# Redesigning an antibody against a TusA family protein, one mutant at a time

The target is a sulfurtransferase TusA family protein from Betaproteobacteria: MIEANLVVDASNKTCPLPVLYAKKALQTLSVNDTLLIICTDLKAEDDLKNFCKKKGHLYVSGELKDDKLFIILKKC

The starting antibody, with heavy chain (HC) and light chain (LC) each numbered sequentially from its first residue: VH: QVQLVQSGAEVKKPGASVKVSCRASGYILKDDASSWVRQAPGQGLEWMGWIHASLGLTDYSQKLQGRVTMTTDTSTNTVYMELRTLQSDDTAVYYCARGGLRVLNDDDPRGMDVWGQGTTVTVSS VL: DVVMTQSPLSLPVTLGQPASISCRSSQSLLDGDGNNYLNWFQQGPGQSPRRLIYKASNRASGVPDRFSGSGSGTDFTLKISRVEAEDVGVYYCMQSRTFRLTFGGGTKVEIK

Computed backbone of the complex, before any changes:
């Protein structure tokens, strides 16, 4: 069961779009809210980890399922 | 014309399962969330869960977790709700509704904007 | 889960007069985007629910302008400026701030 406060569908988007979409989504969230971002570009996982480290957000998890990455981030 | 049409009334015994269908027309069901809401006689609305088939996501109410399963059949543009281990307090009208999942940049007010006609499920011994 | 509390439970009204229904949430429905994720629904006798208000104050398509929503954070109000006979039924608030949606207990509006 995946739980989040907001979903971003970044399917079929490549660098830099998954990170840009995550940044936009986190701006709309409150501190401690979670974001589920769905990606098909496998490089997006490392890009999002780096983005979270740089901006002080938390990379919570990533799961590959049916050729999609389901990534949970937490706004900090 | 956007429409949700549900399957007919059901009478079940305690311990059985029920599977209610909800067929969408006027939009592609798998590209939006579908919610299920029930209403016991004389009671208020109780959200049961939602499913978004294209995103591969589901969420269920804490009360019903473990007893409810929602699925879709994209070939018939239909969503299903199955409730298992029925008891008498599961007697209710069951509604499907379009929406229930917040997605970024969705200014469209699709959060339960279209409702099915309801399906009465009676659980009696 | 977010608990939604409505008052009053029953609201007898006179035709042509205003009506007001309160809804409170156990946590803030205001998000970082400035929106309050609070919805209002009406269910007429023997009917399916229909949505009246979304994001606290936006009327859904086809909803008369005598219906208005207001409030922010944890405290929200639905107002009917001039009650008409077709406004009878049960009104529900619902929060959509979280994935697990929750409804208020309902407010029954009837003509006295």
């Amino acid at each position: 069961m995946i739980e989040a406060n907001l979903v971003v569908d970044a399917s079929n988007k490549t660098c830099p779009l998954p990170v840009l979409y995550a940044k936009k989504a986190l701006q709309t969230l409150s501190v401690n809210d979670t974001l589920l971002i769905i990606c098909t570009d496998l490089k997006a996982e490392d890009d999002l980890k780096n983005f979270c480290k740089k901006k002080g957000h938390l990379y919570v998890s990533g799961e590959l399922k049916d050729d999609k990455l389901f990534i949970i981030l937490k706004k900090c | 014309q956007v429409q949700l049409v549900q399957s007919g009334a059901e009478v079940k015994k305690p311990g059985a399962s029920v599977k209610v269908s909800c067929r969408a027309s006027g939009y592609i069901l798998k590209d939006d969330a579908s919610s299920w809401v029930r209403q016991a006689p004389g009671q208020g609305l109780e959200w049961m869960g939602w499913i978004h088939a294209s995103l591969g996501l589901t969420d269920y109410s804490q009360k019903l977790q473990g007893r409810v399963t929602m699925t879709t059949d994209t070939s018939t543009n239909t969503v299903y709700m199955e409730l298992r281990t029925l008891q008498s307090d599961d007697t209710a009208v069951y509604y499907c509704a379009r929406g229930g999942l917040r997605v970024l940049n969705d200014d469209d007010p699709r959060g339960m904007d279209v409702w099915g006609q309801g399906t009465t499920v009676t659980v009696s011994s | 889960d977010v608990v939604m509390t409505q008052s009053p439970l029953s609201l007898p009204v006179t035709l042509g007069q205003p009506a007001s229904i309160s809804c409170r949430s156990s946590q803030s429905l205001l998000d970082g985007d400035g929106n309050n994720y609070l919805n209002w629904f009406q269910q007429g006798p023997g009917q399916s629910p229909r949505r009246l208000i979304y994001k606290a104050s936006n009327r859904a398509s086809g909803v008369p302008d005598r219906f208005s929503g207001s409030g922010s954070g944890t405290d929200f109000t639905l107002k009917i400026s001039r009650v008409e006979a077709e406004d009878v039924g049960v009104y529900y608030c619902m929060q959509s701030r979280t994935f697990r949606l929750t409804f208020g207990g309902g407010t029954k509006v009837e003509i006295k």

Every structure and every outcome here is computed; nothing has been tested at the bench.

## 1. HC R102H

We begin in CDR-H3. HC Arg102 lies against the target's Leu6, and its backbone hydrogen-bonds with the backbone of target Val7. The substitution is R102H, a shorter side chain with a weaker positive charge.

In the R102H variant, recognition of the target is predicted to be probably poorer than in the parent sequence, so the parent stays. The model cannot place His102 with any confidence, so no contact can be credited to it. The likely reason is lost reach: histidine is too short to cover Leu6 as arginine does.

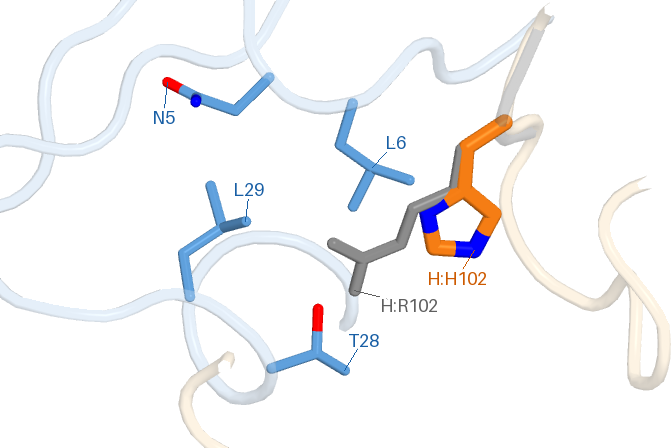
Close-up of HC R102H, with the old side chain in gray, the new one in orange and target residues Asn5, Leu6, Thr28 and Leu29 in blue. Here and below, any dashes link polar atoms that lie close in one sampled model; the discussion ignores those that don't recur across predictions.

## 2. HC L104W with LC D33E

This mutant carries two substitutions. In CDR-H3, HC Leu104 touches the target's Leu6, Val8 and Ala25 and pairs backbone to backbone with Val7; it becomes tryptophan. In CDR-L1, LC Asp33 rests on target Thr28 and shares a backbone-backbone hydrogen bond with it; it becomes glutamate.

If L104W and D33E are introduced together, the predicted verdict for binding is a large improvement, and the double mutant becomes the parent sequence. Trp104 keeps all of leucine's contacts and adds Tyr21 and Lys24. Glu33 still touches Thr28 but loses the backbone bond. The broad aromatic surface of tryptophan probably helps, though this pair alone cannot divide the credit.

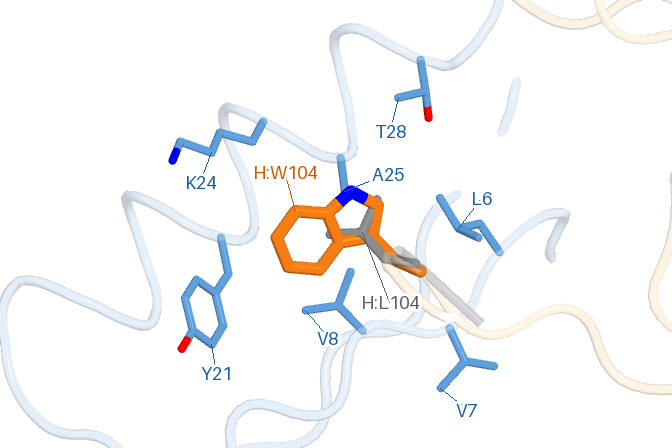
Close-up of HC L104W, old side chain gray and new one orange, with target residues Leu6, Val7, Val8, Tyr21, Lys24, Ala25 and Thr28 in blue.

## 3. LC R97S with LC F99Y

Both substitutions fall in CDR-L3. LC Arg97 forms a salt bridge with the target's Asp33, and its backbone hydrogen-bonds to Asn5. LC Phe99 lies against target Ala4, Val7 and Leu36, with a backbone-backbone bond to Ala4. They become serine and tyrosine.

Swap in R97S and F99Y and the binder ends up, by prediction, far weaker; the parent sequence is kept. Ser97 retains the backbone bond but not the salt bridge. Tyr99 gives up Leu36 and picks up Ile2 and Glu3. Losing a positive charge opposite Asp33 is a plausible cause, but the two changes are not separated.

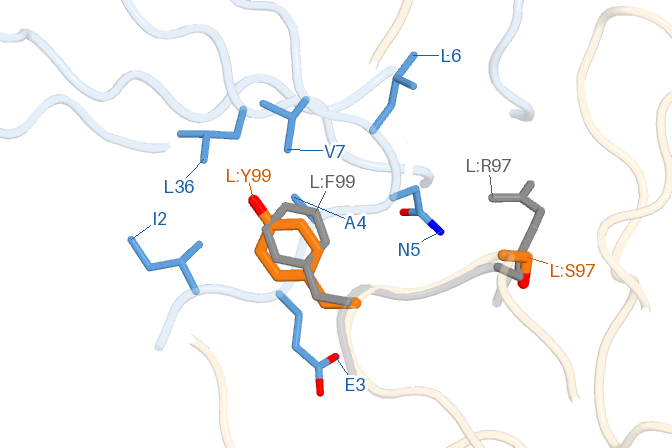
Close-up of LC F99Y and R97S, old side chains gray and new ones orange, with target residues Ile2, Glu3, Ala4, Asn5, Leu6, Val7 and Leu36 in blue.

## 4. HC W104L

Back to HC Trp104, which now covers the target's Leu6, Val8, Tyr21, Lys24 and Ala25. The substitution W104L restores the original leucine while LC Glu33 stays in place.

In the W104L variant, recognition of the target is predicted to be much poorer than in the parent sequence, which carries on unchanged. Leu104 keeps Leu6, Val8, Ala25 and the backbone pairing with Val7, but Tyr21 and Lys24 are no longer touched. This is a single change, so it isolates the value of tryptophan here. The simplest inference is that leucine has too little surface to span the helix residues.

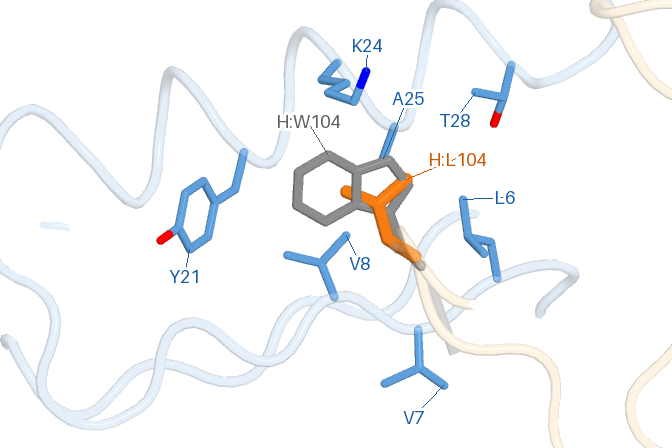
Close-up of HC W104L, old side chain gray and new one orange, with target residues Leu6, Val7, Val8, Tyr21, Lys24, Ala25 and Thr28 in blue.

## 5. LC F99L

LC Phe99, still in contact with target Ala4, Val7 and Leu36, is replaced by leucine: smaller, still apolar, no longer aromatic.

If F99L is introduced, the predicted verdict for binding is improvement, and this mutant becomes the parent sequence. Leu99 keeps Ala4 and its backbone bond, gains Asn5, and lets go of Val7 and Leu36. Elsewhere, HC Val103 now meets Val7 and HC Asp59 meets Ile2. The residue's own contacts do not explain the gain; a smaller apolar side chain may simply let neighboring residues settle better.

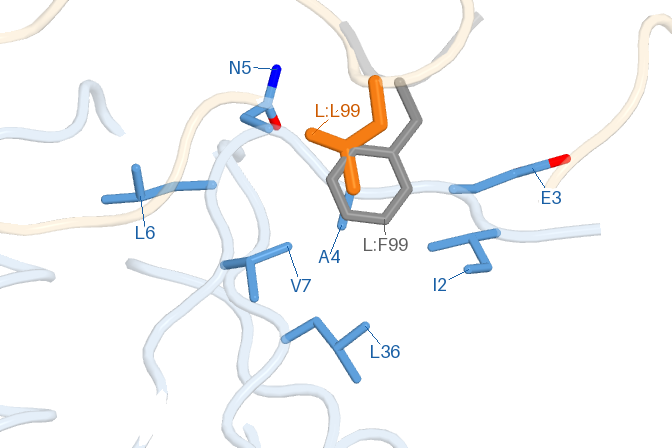
Close-up of LC F99L, old side chain gray and new one orange, with target residues Ile2, Glu3, Ala4, Asn5, Leu6, Val7 and Leu36 in blue.

## 6. HC T58Y with HC D59Y

Here we have two neighbors in CDR-H2. HC Thr58 makes only marginal contact with the target's Ile2. HC Asp59 touches Met1 and Ile2, and its side chain hydrogen-bonds to the backbone of Ile2. Both become tyrosine.

Swap in T58Y and D59Y and the binder ends up, by prediction, weaker, so the parent sequence stands. Tyr58 shifts its slight contact to Lys65. Tyr59 keeps a hydrogen bond to the Ile2 backbone but loses its packing on Met1 and Ile2. Two bulky rings side by side may fit poorly at this edge, though either one could be responsible.

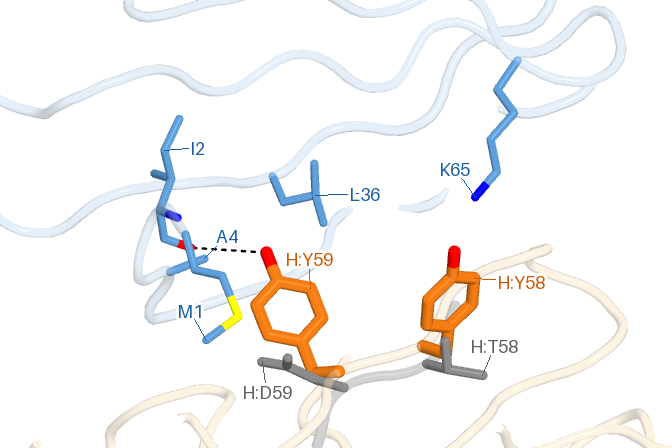
Close-up of HC D59Y and T58Y, old side chains gray and new ones orange, with target residues Met1, Ile2, Ala4, Leu36 and Lys65 in blue.

## 7. HC L101Y with LC R97V

One substitution per chain. HC Leu101, in CDR-H3, sits against target Val7 and becomes tyrosine. LC Arg97, with its salt bridge to target Asp33 and backbone bond to Asn5, becomes valine.

In the L101Y and R97V variant, recognition of the target is predicted to be far poorer than in the parent sequence, and neither change is carried forward. The model places neither new residue reliably, so there are no new contacts to read. Valine cannot carry the charge that pairs with Asp33, which probably contributes; the share due to Tyr101 is unknown.

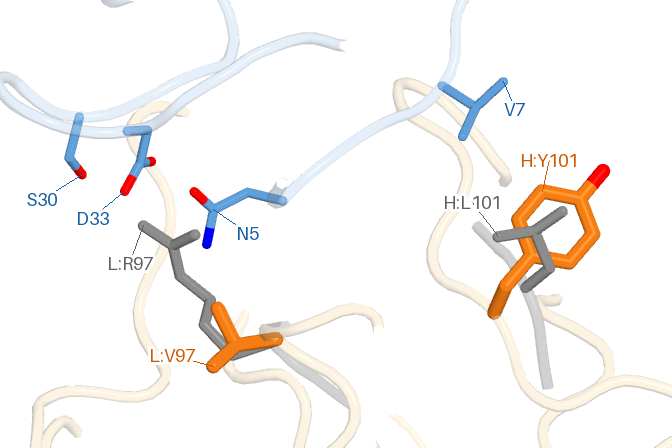
Close-up of LC R97V and HC L101Y, the variant laid onto the earlier design's pose, old side chains gray and new ones orange, with target residues Asn5, Val7, Ser30 and Asp33 in blue.

## 8. HC W104V

HC Trp104 again, with its contacts to the target's Leu6, Val8, Tyr21, Lys24 and Ala25. This time it becomes valine, apolar but small.

If W104V is introduced, the predicted verdict for binding is severe impairment, and tryptophan remains in the parent sequence. Val104 still reaches Leu6, Val8 and Ala25 and keeps the backbone bond with Val7. Tyr21 and Lys24 drop away, just as they do with leucine. Being apolar is apparently not enough; size seems to matter too.

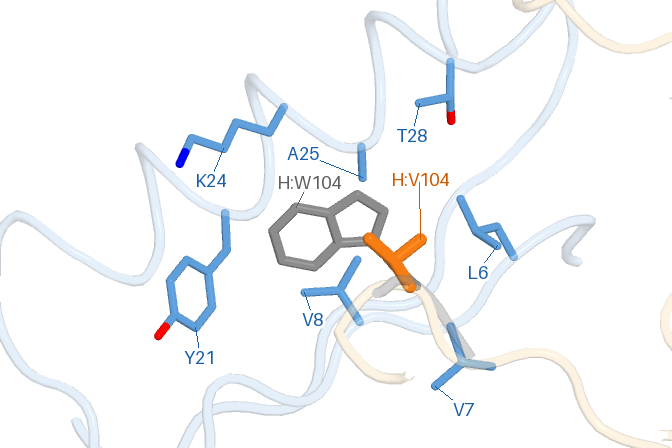
Close-up of HC W104V, old side chain gray and new one orange, with target residues Leu6, Val7, Val8, Tyr21, Lys24, Ala25 and Thr28 in blue.

## 9. HC W104F with LC E33D

HC Trp104 becomes phenylalanine, which is aromatic but smaller. Alongside it, LC Glu33, resting on target Thr28, returns to aspartate.

Swap in W104F and E33D and the binder ends up, by prediction, weaker, so the parent sequence holds. Phe104 keeps Leu6, Val8, Lys24 and Ala25 but misses Tyr21. Asp33 regains its backbone bond with Thr28, and that does not rescue the mutant. Phenylalanine's smaller surface is a reasonable suspect, with the light-chain change as a possible accomplice.

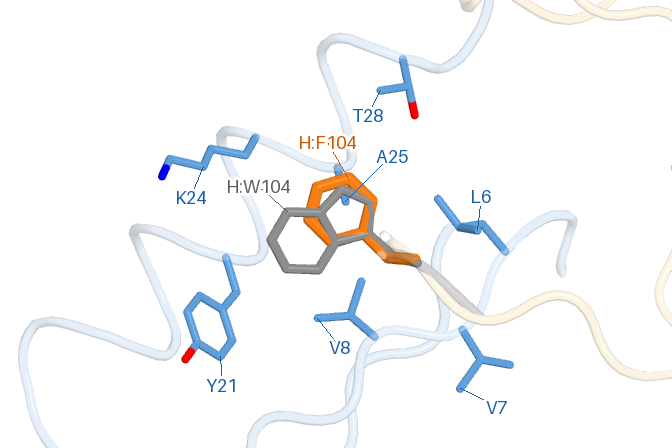
Close-up of HC W104F, old side chain gray and new one orange, with target residues Leu6, Val7, Val8, Tyr21, Lys24, Ala25 and Thr28 in blue.

## 10. HC N105Q with LC D31E

Each of these substitutions lengthens a side chain by one carbon. HC Asn105, in CDR-H3, has no lasting contact with the target and becomes glutamine. LC Asp31, in CDR-L1, only grazes target Thr28 and Ser30 and becomes glutamate.

In the N105Q and D31E variant, recognition of the target is predicted to be improved over the parent sequence, and the pair is carried forward. The Gln105 side chain now touches Asp9 and hydrogen-bonds to its backbone. Glu31 lies on Leu29, although its negative charge sits near that of target Asp33. Extra reach probably helps, most visibly at Gln105, but the pair is not separated.

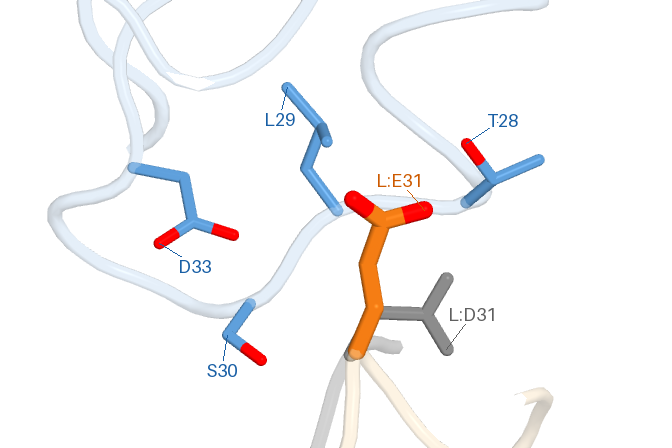
Close-up of LC D31E, old side chain gray and new one orange, with target residues Thr28, Leu29, Ser30 and Asp33 in blue.

## 11. HC L57R

HC Leu57, in CDR-H2, faces an apolar patch of the target: Val7, Leu36, Ile38 and Phe70. The substitution is arginine.

If L57R is introduced, the predicted verdict for binding is impairment, and leucine stays in the parent sequence. Arg57 touches Met1, Leu36 and Phe70 but loses Val7 and Ile38. A charged side chain is likely a poor match for such greasy surroundings.

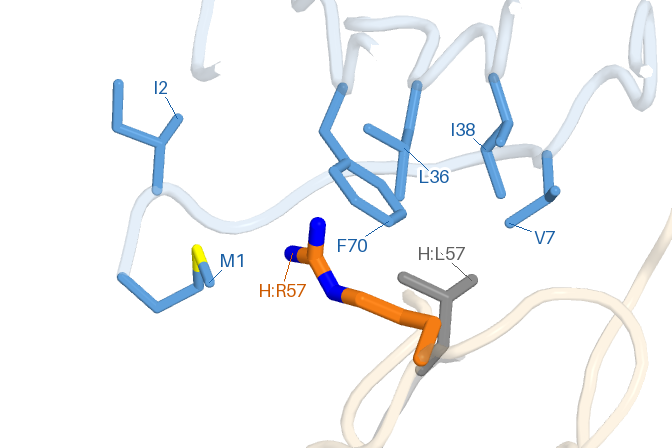
Close-up of HC L57R, old side chain gray and new one orange, with target residues Met1, Ile2, Val7, Leu36, Ile38 and Phe70 in blue.

## 12. HC T58N

HC Thr58 returns, alone this time, with its faint contact to target Ile2. It becomes asparagine.

Swap in T58N and the binder ends up, by prediction, binding about as well as the parent sequence, which is retained. Asn58 makes the same faint contact with Ile2. With so little at stake in either form, a neutral result is unsurprising.

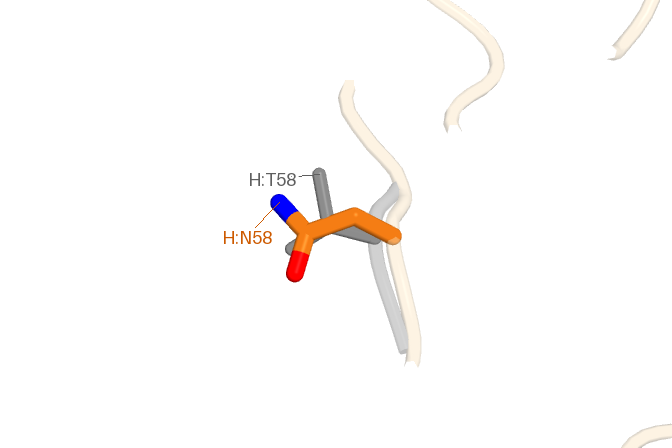
Close-up of HC T58N, old side chain gray and new one orange, with no target residue close enough to be drawn.

## 13. LC L99T

LC Leu99 touches target Ala4 and Asn5. The substitution is threonine, smaller and more polar.

In the L99T variant, recognition of the target is predicted to be poorer than in the parent sequence, so leucine stays. Thr99 hydrogen-bonds with Ala4 and still touches it, but loses Asn5; across the interface, HC Gln105 lets go of Asp9. The added hydrogen bonding evidently does not compensate, perhaps because threonine offers less apolar surface.

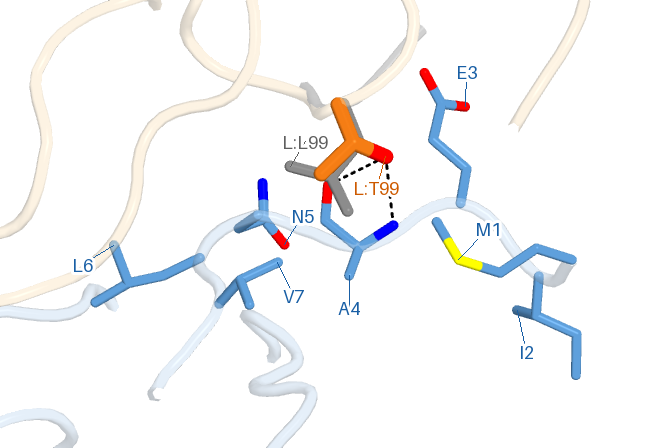
Close-up of LC L99T, old side chain gray and new one orange, with target residues Met1, Ile2, Glu3, Ala4, Asn5, Leu6 and Val7 in blue.

## 14. HC D106E with LC E31D

HC Asp106, in CDR-H3, has no stable target contact and becomes glutamate. LC Glu31, lying on target Leu29 and near the like charge of Asp33, returns to aspartate.

If D106E and E31D are introduced, the predicted verdict for binding is impairment, and the parent sequence continues. Glu106 still finds no stable contact. Asp31 retreats to grazing Thr28 and Ser30, and HC Gln105 loses Asp9. Aspartate's shorter reach may explain part of this, but the cause cannot be assigned to one change.

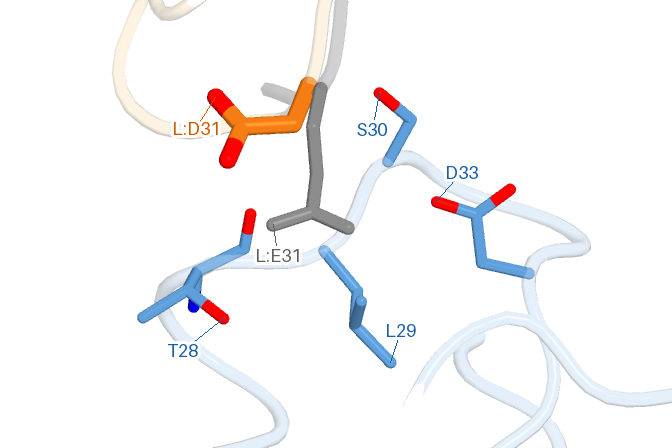
Close-up of LC E31D, old side chain gray and new one orange, with target residues Thr28, Leu29, Ser30 and Asp33 in blue.

## 15. HC R102K with LC R100S

HC Arg102 now hydrogen-bonds through its side chain to the backbone of target Asn5, besides covering Leu6 and pairing with Val7. It becomes lysine. LC Arg100, in CDR-L3, lies on target Met1 and becomes serine.

Swap in R102K and R100S and the binder ends up, by prediction, much weaker; both arginines stay in the parent sequence. Lys102 keeps Leu6 and the Val7 pairing but not the bond to Asn5. Ser100 merely skims Met1 and Ile2. Positive charge alone seems insufficient to replace arginine, though the two losses are tangled together.

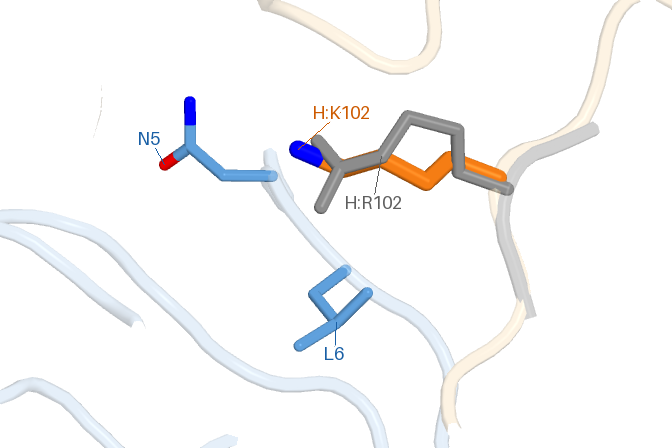
Close-up of HC R102K, old side chain gray and new one orange, with target residues Asn5 and Leu6 in blue.

## 16. HC L55T with LC L30Q

HC Leu55, in CDR-H2, touches target Asp9 and Ile38 and becomes threonine. LC Leu30, in CDR-L1, has only a glancing contact with Ser30 and becomes glutamine.

In the L55T and L30Q variant, recognition of the target is predicted to be poorer than in the parent sequence, which is kept. Thr55 holds Ile38 but exchanges Asp9 for Lys68. Nearby, HC Ser54 loses its backbone bond to Lys68, and HC Leu57 loses Val7 and Leu36. Gln30 changes little, so the smaller, more polar Thr55 is the likelier cause, though not a proven one.

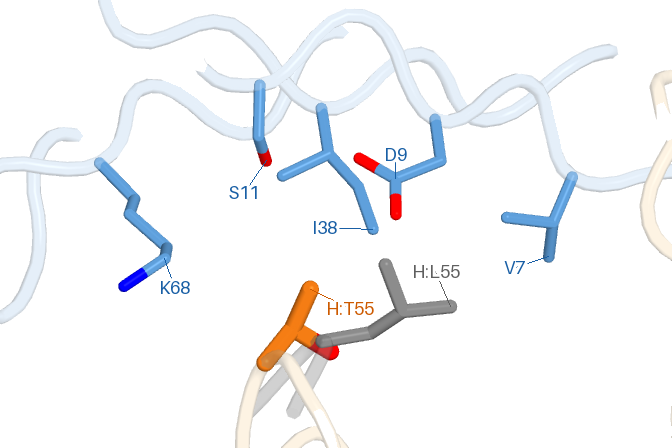
Close-up of HC L55T, old side chain gray and new one orange, with target residues Val7, Asp9, Ser11, Ile38 and Lys68 in blue.

## The best design

The overall best is the mutant from section 10, predicted to bind far better than the start. It carries HC L104W and N105Q with LC D31E, D33E and F99L: VH: QVQLVQSGAEVKKPGASVKVSCRASGYILKDDASSWVRQAPGQGLEWMGWIHASLGLTDYSQKLQGRVTMTTDTSTNTVYMELRTLQSDDTAVYYCARGGLRVWQDDDPRGMDVWGQGTTVTVSS VL: DVVMTQSPLSLPVTLGQPASISCRSSQSLLEGEGNNYLNWFQQGPGQSPRRLIYKASNRASGVPDRFSGSGSGTDFTLKISRVEAEDVGVYYCMQSRTLRLTFGGGTKVEIK

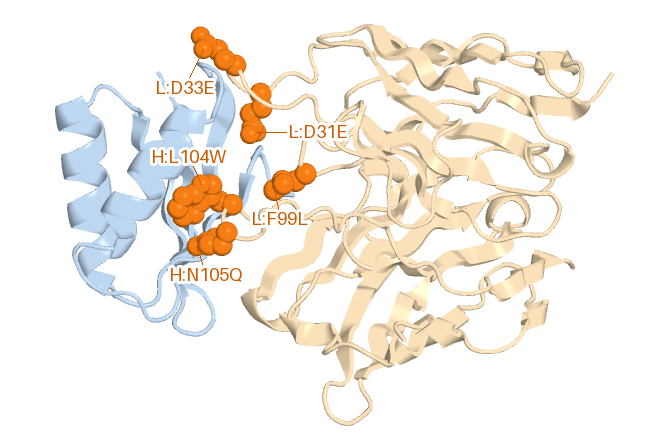
The whole final complex, target in pale blue and binder in pale orange, with the side chains that differ from the start shown as orange spheres.

## What this target wants from a binder

The predictions favor a large aromatic residue at HC 104, against target Leu6, Val8, Tyr21, Lys24 and Ala25. Tryptophan is the best residue tried; leucine and valine each fall far short on their own, and phenylalanine also trails, though it was tested alongside another change.

Around it, they favor apolar side chains. HC 57 suits leucine and not arginine. LC 99 prefers leucine to phenylalanine or threonine; tyrosine appeared only in a losing pair. HC 55 probably wants leucine as well.

Arginine looks valuable at HC 102, where histidine is probably worse and lysine failed in a pair. At LC 97, arginine's charge answers target Asp33, and both pairs that removed it did far worse. Gln105 on HC and Glu31 on LC work well together, but their separate worth is unsettled, as is that of LC Glu33. HC 58 tolerates asparagine and offers little to gain.

What to avoid, then, is a small residue at HC 104, a charge at HC 57, added polarity at LC 99, and the loss of arginine at HC 102 or LC 97.